Minibinder design against a Chloracidobacterium acetyltransferase

The binder covered a surface of ribosomal-protein-alanine acetyltransferase from Chloracidobacterium where a helix, bearing both charged and hydrophobic side chains, lay beside a strand near the N-terminus and some neighboring loops. All structures and outcomes here were computed by a prediction model, and real binding may differ.

Target sequence: MKEPLDARFYIAPMLESDLPAVVELERLAGLSRWGYDGYRTELLHNPLAVMLVVRGQSPFLRRSIYGFLAGRVQLSARHDGRELHIANIAVYPEVQRRGLGRRLLKEALYTGRLYGATTAFLEVRQSNHGAQALYASLGFVTTARKRNFYTDPPEDGLLMELTL

Starting binder, 80 residues: DLFAELREDALANARRRARERYGPDYKEKIVRRLREKGVEVSEAEIAFYLRNADIFGAARGKKLPGPKAQRAAELDKILQ

In silico complex, binder last:
């Protein structure tokens, strides 16, 4: 009887030693390019950063991380209080569709709430219907459309928000 | 409510992490390792630590709210 892959993965805080793998996954996933220095600055110098990785101990999946999420809690310009911004999230293709993205998001939402956030938000490509469906399933709703927010290729972004 | 659901999922994640780090007997191993360092812990402290360790461990060196959170961060540092 094989154990489900979800049971062999867990979410952990990102460490500085994870950064080369985070940057590689950022590149492979085509995410906005923070690069090594961008992630390092947030990780080491922002006390309200929310920086998470997926780890696993399976001999079948030989990576130091299998996914990551980068975000931060910040003061909101539009509300009283703090908000969680989820900036980048990725999971390696061979472990996608196993709920790991959802688990990263839930852990980030919990962490953001403990850091005092009362809302969370993110941007997503208009064409990324899979991610939009995932975010909607967690209670995010689209609140705005940002014209030409993305490049390579140019594309509108959707602002999605969740009340915590 | 949403936060209660997130809290339970965070506890499930903390249990997975503890099981991967310490094996299926993780509670006993955590207690034993703390005793080896001269630290006694209650069941309540272990439960709070497991529920929140990912956050308070990552927040090492940061200002933490309240004595329970400060205690959990101390336990995480000892268990490294």

The binder's first helix ran across the target's Lys106, Leu109 and Tyr110 and on to the strand at Tyr10 and Ile11. Its third helix reached the target's Pro13, and a loop met the target's Pro47.

The first candidate changed arginine 17 to lysine, in the first helix, where the arginine rested on the target's Tyr10. Predicted affinity was far lower than for the starting design, and the binder could not be placed reliably. Lysine kept the charge, so arginine's flat, hydrogen-bonding guanidinium group may have been what mattered.

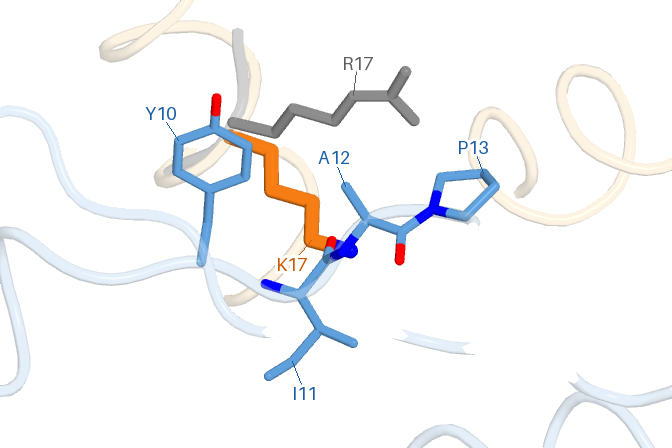
Arginine 17 to lysine, overlaid on the earlier pose near the target's Tyr10 and Ile11, with the old side chain gray, the new one orange and the target blue. Throughout, dashed lines are the polar contacts of just the one model drawn; the text follows the consensus of the predictions, so the two can differ.

Leucine 6 to lysine altered a first-helix residue nestled against the target's Lys106, Leu109 and Tyr110. This candidate was predicted to bind much worse, and its position was uncertain. The mutation probably forced a positive charge into a greasy site next to another lysine.

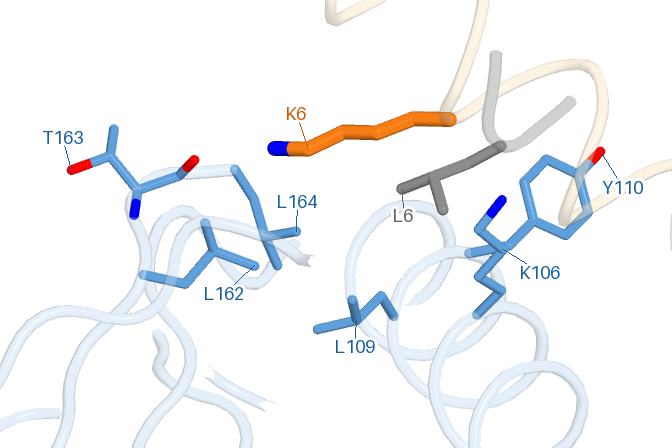
Leucine 6 to lysine, overlaid near the target's Lys106, Leu109 and Tyr110.

Asparagine 13 to methionine came together with arginine 17 to isoleucine. The asparagine had hydrogen-bonded to the backbone of the target's Ile11, next to the arginine's contact with Tyr10. Predicted affinity decreased sharply, and no dependable complex emerged. Neither new side chain could donate a hydrogen bond to the strand, though either mutation might have been responsible.

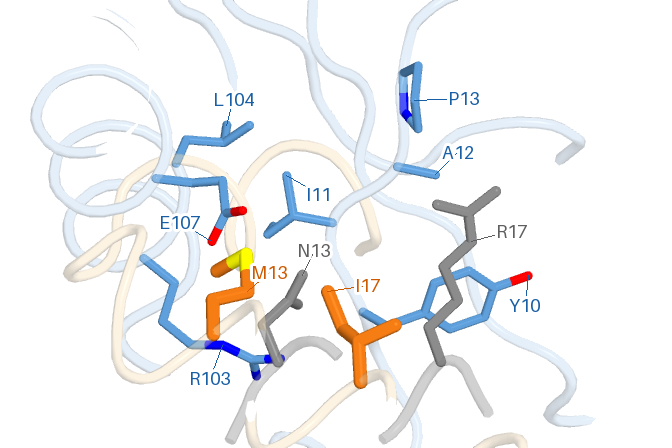
Asparagine 13 to methionine and arginine 17 to isoleucine, overlaid near the target's Tyr10 and Ile11.

Another candidate combined arginine 7 to tyrosine, arginine 17 to lysine and, in the loop, lysine 62 to arginine. The old residues touched the target's Tyr110, Tyr10 and Pro47, respectively. The set was predicted to destabilize the complex greatly, leaving the binding mode unresolved. Lys17 alone had done as much, so little could be learned about the other mutations.

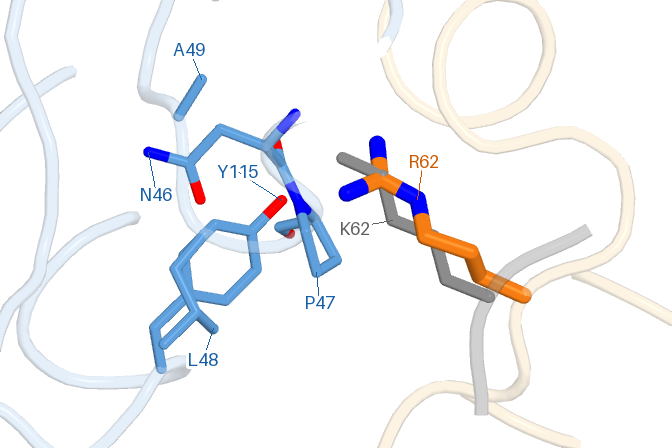
Lysine 62 to arginine, overlaid near the target's Asn46, Pro47 and Tyr115.

Arginine 16 to histidine replaced a positive charge close to the target's Arg103, while arginine 51 to glutamine changed a third-helix residue that grazed the target's Tyr110. Predicted affinity was much lower, with no trustworthy placement. Easing a charge repulsion might have been expected to help, and the contacts did not explain the loss.

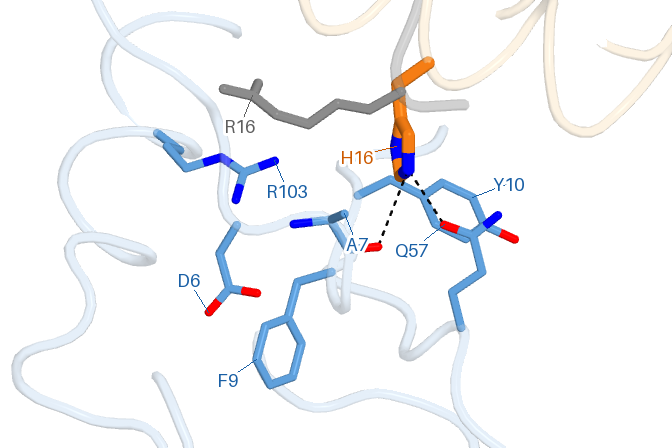
Arginine 16 to histidine near the target's Ala7, Tyr10 and Arg103.

Lysine 62 to phenylalanine put a ring in the binder's loop, where the lysine lay against the target's Pro47. The candidate was predicted to bind far worse and did not dock convincingly. A flexible, polar side chain may have suited this edge of the site better than a rigid aromatic one.

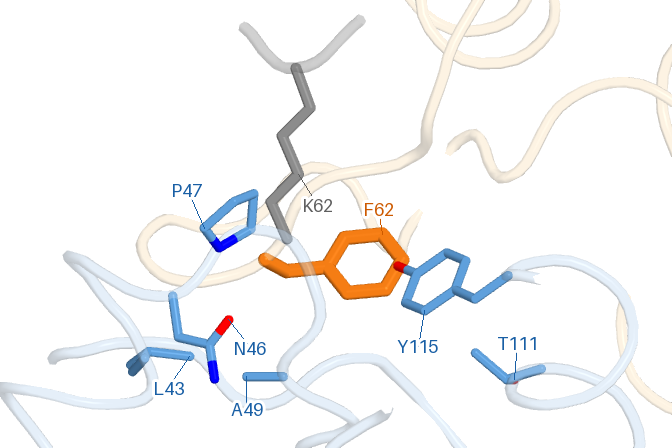
Lysine 62 to phenylalanine, overlaid near the target's Asn46, Pro47 and Ala49.

Phenylalanine 3 to tryptophan enlarged a ring at the start of the first helix that leaned on the target's Tyr110 and Arg113. Predicted affinity increased, making this the best design so far. Trp3 kept both partners, and the binder's Lys62 gained contact with the target's Tyr115. The broader indole ring probably covered the tyrosine and arginine more fully.

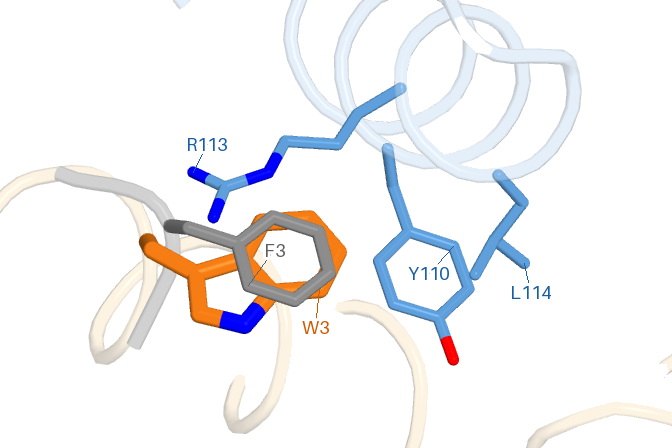
Phenylalanine 3 to tryptophan near the target's Tyr110, Arg113 and Leu114.

With Trp3 carried forward, arginine 51 to tyrosine was tried at the third-helix position that only brushed the target's Tyr110. Predicted affinity fell far below that of the best design so far, and the arrangement of the complex was in doubt. The old residue's marginal contact offered no explanation.

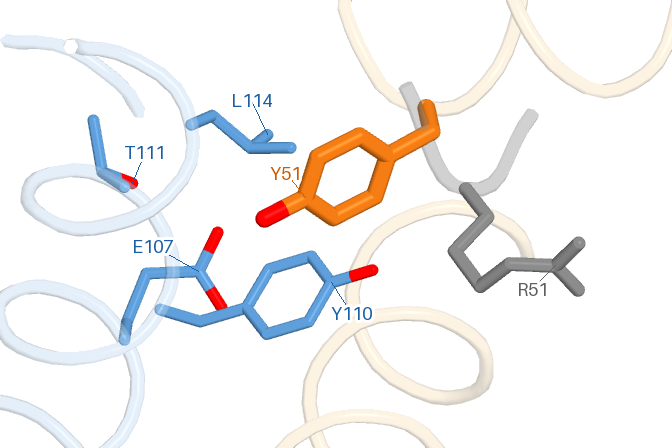
Arginine 51 to tyrosine near the target's Tyr110, Thr111 and Leu114.

Arginine 51 to tyrosine was then paired with arginine 7 to glutamate, changing both the arginine that skimmed the target's Tyr110 and the one that lay against it. The pair was predicted to stabilize the complex, and both mutations were kept. Glu7 hydrogen-bonded to Tyr110, while Tyr51 settled against Tyr110 and Leu114 and hydrogen-bonded to the target's Thr111. The binder's Asn13 traded its bond to the target's Ile11 for one to Glu107, and the binder's Asn52 lost its bond to Tyr110.

Glu7 therefore changed how Tyr51 fared, perhaps because the shorter, hydrogen-bond-accepting side chain let both helices fit around the target's Tyr110. Glu7 was never tested alone, so the gain could not be divided between them.

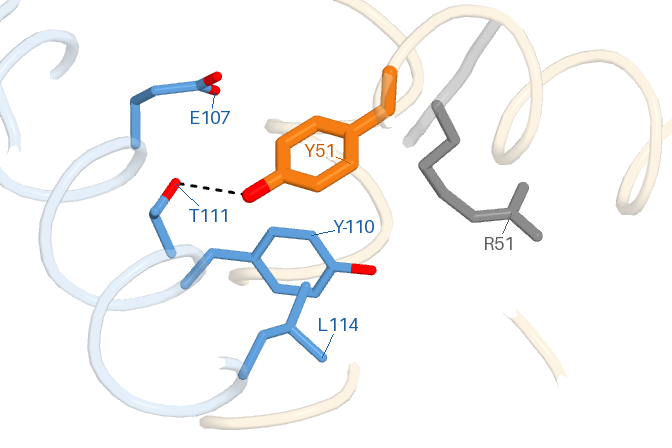
Arginine 51 to tyrosine beside the target's Glu107, Tyr110, Thr111 and Leu114.

The next candidate combined arginine 16 to valine, aspartate 54 to serine and phenylalanine 56 to leucine. Arg16 had come to rest on the target's Tyr10, bonding to the backbone of Ala7 and Phe9. In the third helix, Asp54 hardly reached the target's Pro13, and Phe56 lay on Tyr115. Predicted affinity was higher, and this became the best design so far.

Val16 fitted against the target's Ala7 and Tyr10, the binder's Ser54 and Ala58 met Pro13, and Leu56 made no lasting contact. The binder's Asn13 returned to the target's Ile11 backbone, and Lys62 bonded to that of Ala49, while Asn13 and Arg17 let go of the target's Glu107. Smaller side chains may have allowed closer seating along the strand, but no mutation could be credited individually.

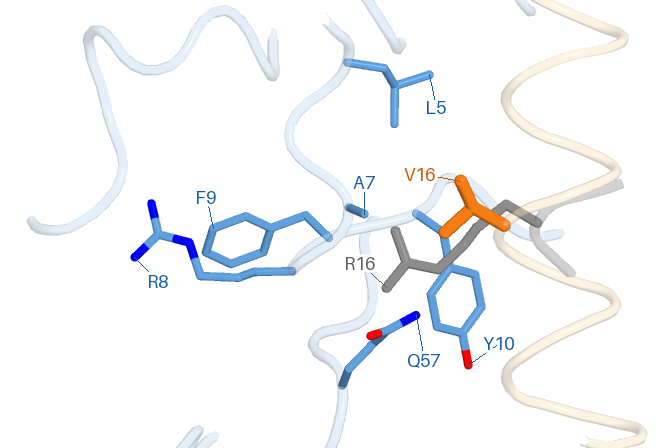
Arginine 16 to valine near the target's Ala7, Phe9 and Tyr10.

Leucine 2 to phenylalanine and glutamate 5 to proline changed the start of the first helix, where the leucine touched the target's Leu162 and the glutamate glanced off Lys2 and Lys106. This candidate was predicted to bind much worse. Phe2 still reached Leu162, but Pro5 had no stable partner, and the binder's Trp3, Leu6 and Val16 lost the target's Leu114, Tyr110 and Ala7, respectively. Proline's backbone constraint or the bulkier ring may have shifted the helix.

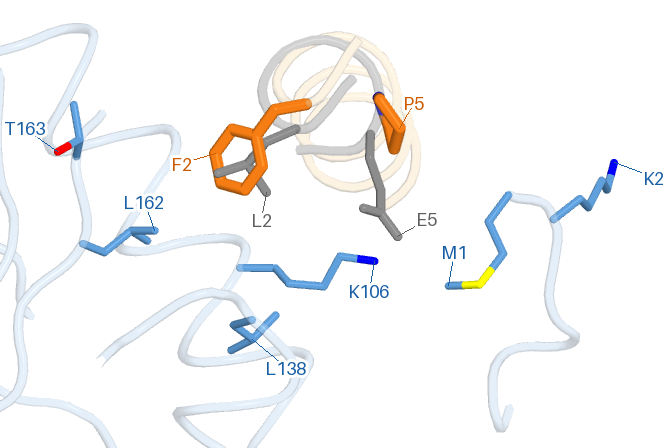
Leucine 2 to phenylalanine and glutamate 5 to proline near the target's Lys2, Lys106 and Leu162.

Aspartate 9 to glutamate, arginine 17 to leucine and phenylalanine 48 to glutamine were tested together. Asp9 formed salt bridges with the target's Lys2 and Lys106, Arg17 lay along Tyr10, Ala12 and Pro13 while bonding to the Ile11 backbone, and Phe48, in the third helix, covered Leu114. Predicted affinity decreased steeply. Glu9 held Lys106 but not Lys2, Leu17 gave up the backbone bond and Pro13, and Gln48 left Leu114. The binder's Glu7 also lost its bond to the target's Tyr110. Any of these losses could have contributed.

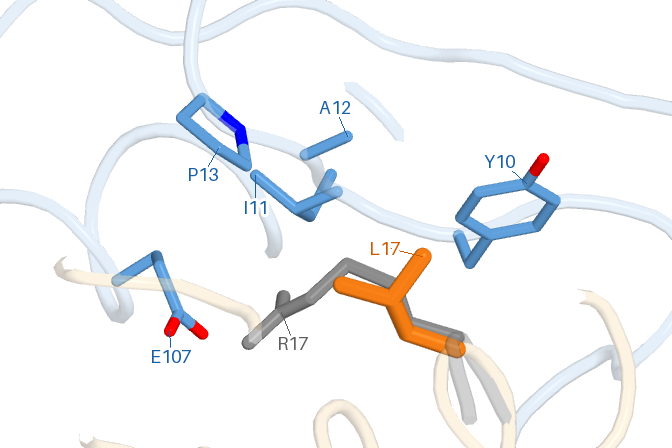
Arginine 17 to leucine near the target's Tyr10, Ile11, Ala12 and Pro13.

Leucine 11 to tyrosine, tyrosine 51 to phenylalanine and lysine 63 to glycine made up another candidate. Leu11 and the loop's Lys63 were only at the fringes of the target's Tyr110 and Tyr115, whereas Tyr51 lay on Tyr110 and Leu114 and bonded to Thr111. Predicted affinity was lower. Phe51 kept the packing but lacked the hydroxyl to bond with Thr111, Tyr11 stayed peripheral, and Gly63 had no steady contact. The missing hydrogen bond was a plausible cause, as was a looser loop.

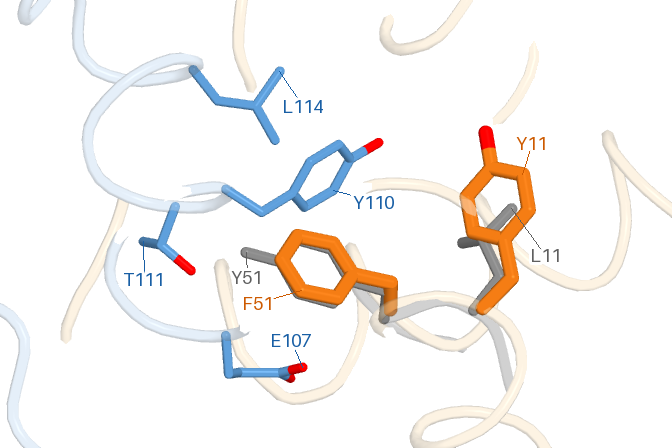
Tyrosine 51 to phenylalanine and leucine 11 to tyrosine near the target's Tyr110, Thr111 and Leu114.

Glutamate 7 to aspartate was combined with tyrosine 51 to phenylalanine, altering the residues that hydrogen-bonded to the target's Tyr110 and Thr111. The mutations were predicted to destabilize the complex severely, and no credible binding mode was found. Aspartate may have been too short to reach Tyr110, compounding the loss of the hydroxyl.

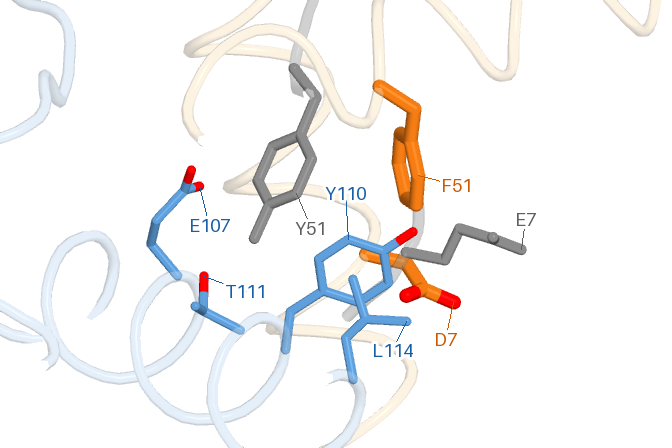
Tyrosine 51 to phenylalanine and glutamate 7 to aspartate, overlaid near the target's Tyr110 and Thr111.

Leucine 2 to tryptophan, glutamate 7 to glutamine and aspartate 9 to asparagine changed the residues touching the target's Leu162, Tyr110, and Lys2 and Lys106, respectively. Predicted affinity was far lower, and the binder's position could not be trusted. Neutral amides could not form salt bridges and tryptophan may have been too bulky, but these effects were not separated.

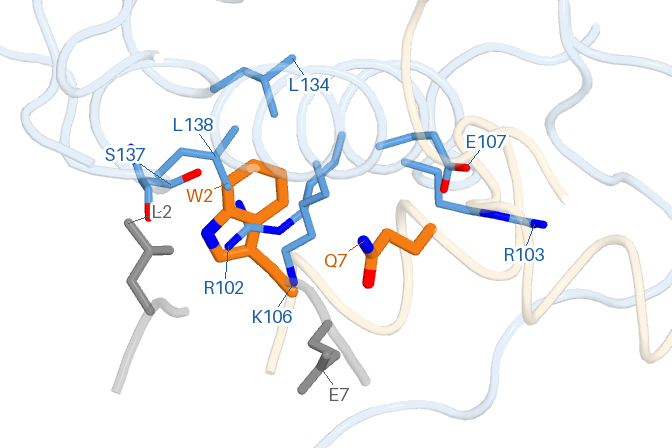
Leucine 2 to tryptophan and glutamate 7 to glutamine, overlaid near the target's Arg103, Lys106 and Leu138.

The best design overall carried Trp3, Glu7, Val16, Tyr51, Ser54 and Leu56. It was predicted to bind far better than the starting design, with a confidently modelled interface.

Final binder: DLWAELEEDALANARVRARERYGPDYKEKIVRRLREKGVEVSEAEIAFYLYNASILGAARGKKLPGPKAQRAAELDKILQ

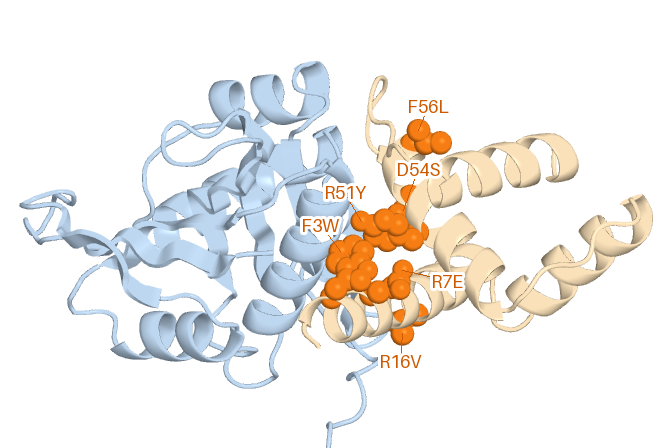
The final complex, with the target pale blue, the binder pale orange and the mutated side chains as orange spheres.

On the target's helix, the predictions favored surrounding Tyr110 and Leu114 with a large aromatic at binder position 3, leucine at 6, and glutamate at 7 together with tyrosine at 51, whose hydroxyl reached the target's Thr111. Along the target's strand, they favored the binder's Asn13 and Arg17, both bonding to the Ile11 backbone. Evidence from combined mutations alone also supported small side chains at binder positions 16 and 54, phenylalanine at 48, and aspartate at 9 facing the target's lysines.

The clearest binder changes to avoid, by prediction, were lysine at 6 or 17, phenylalanine at 62, and Tyr51 with Arg7 still in place. Aliphatic residues at 17, aromatics at 2, proline at 5 and phenylalanine at 51 also appeared only in candidates predicted to bind worse, though always alongside other mutations.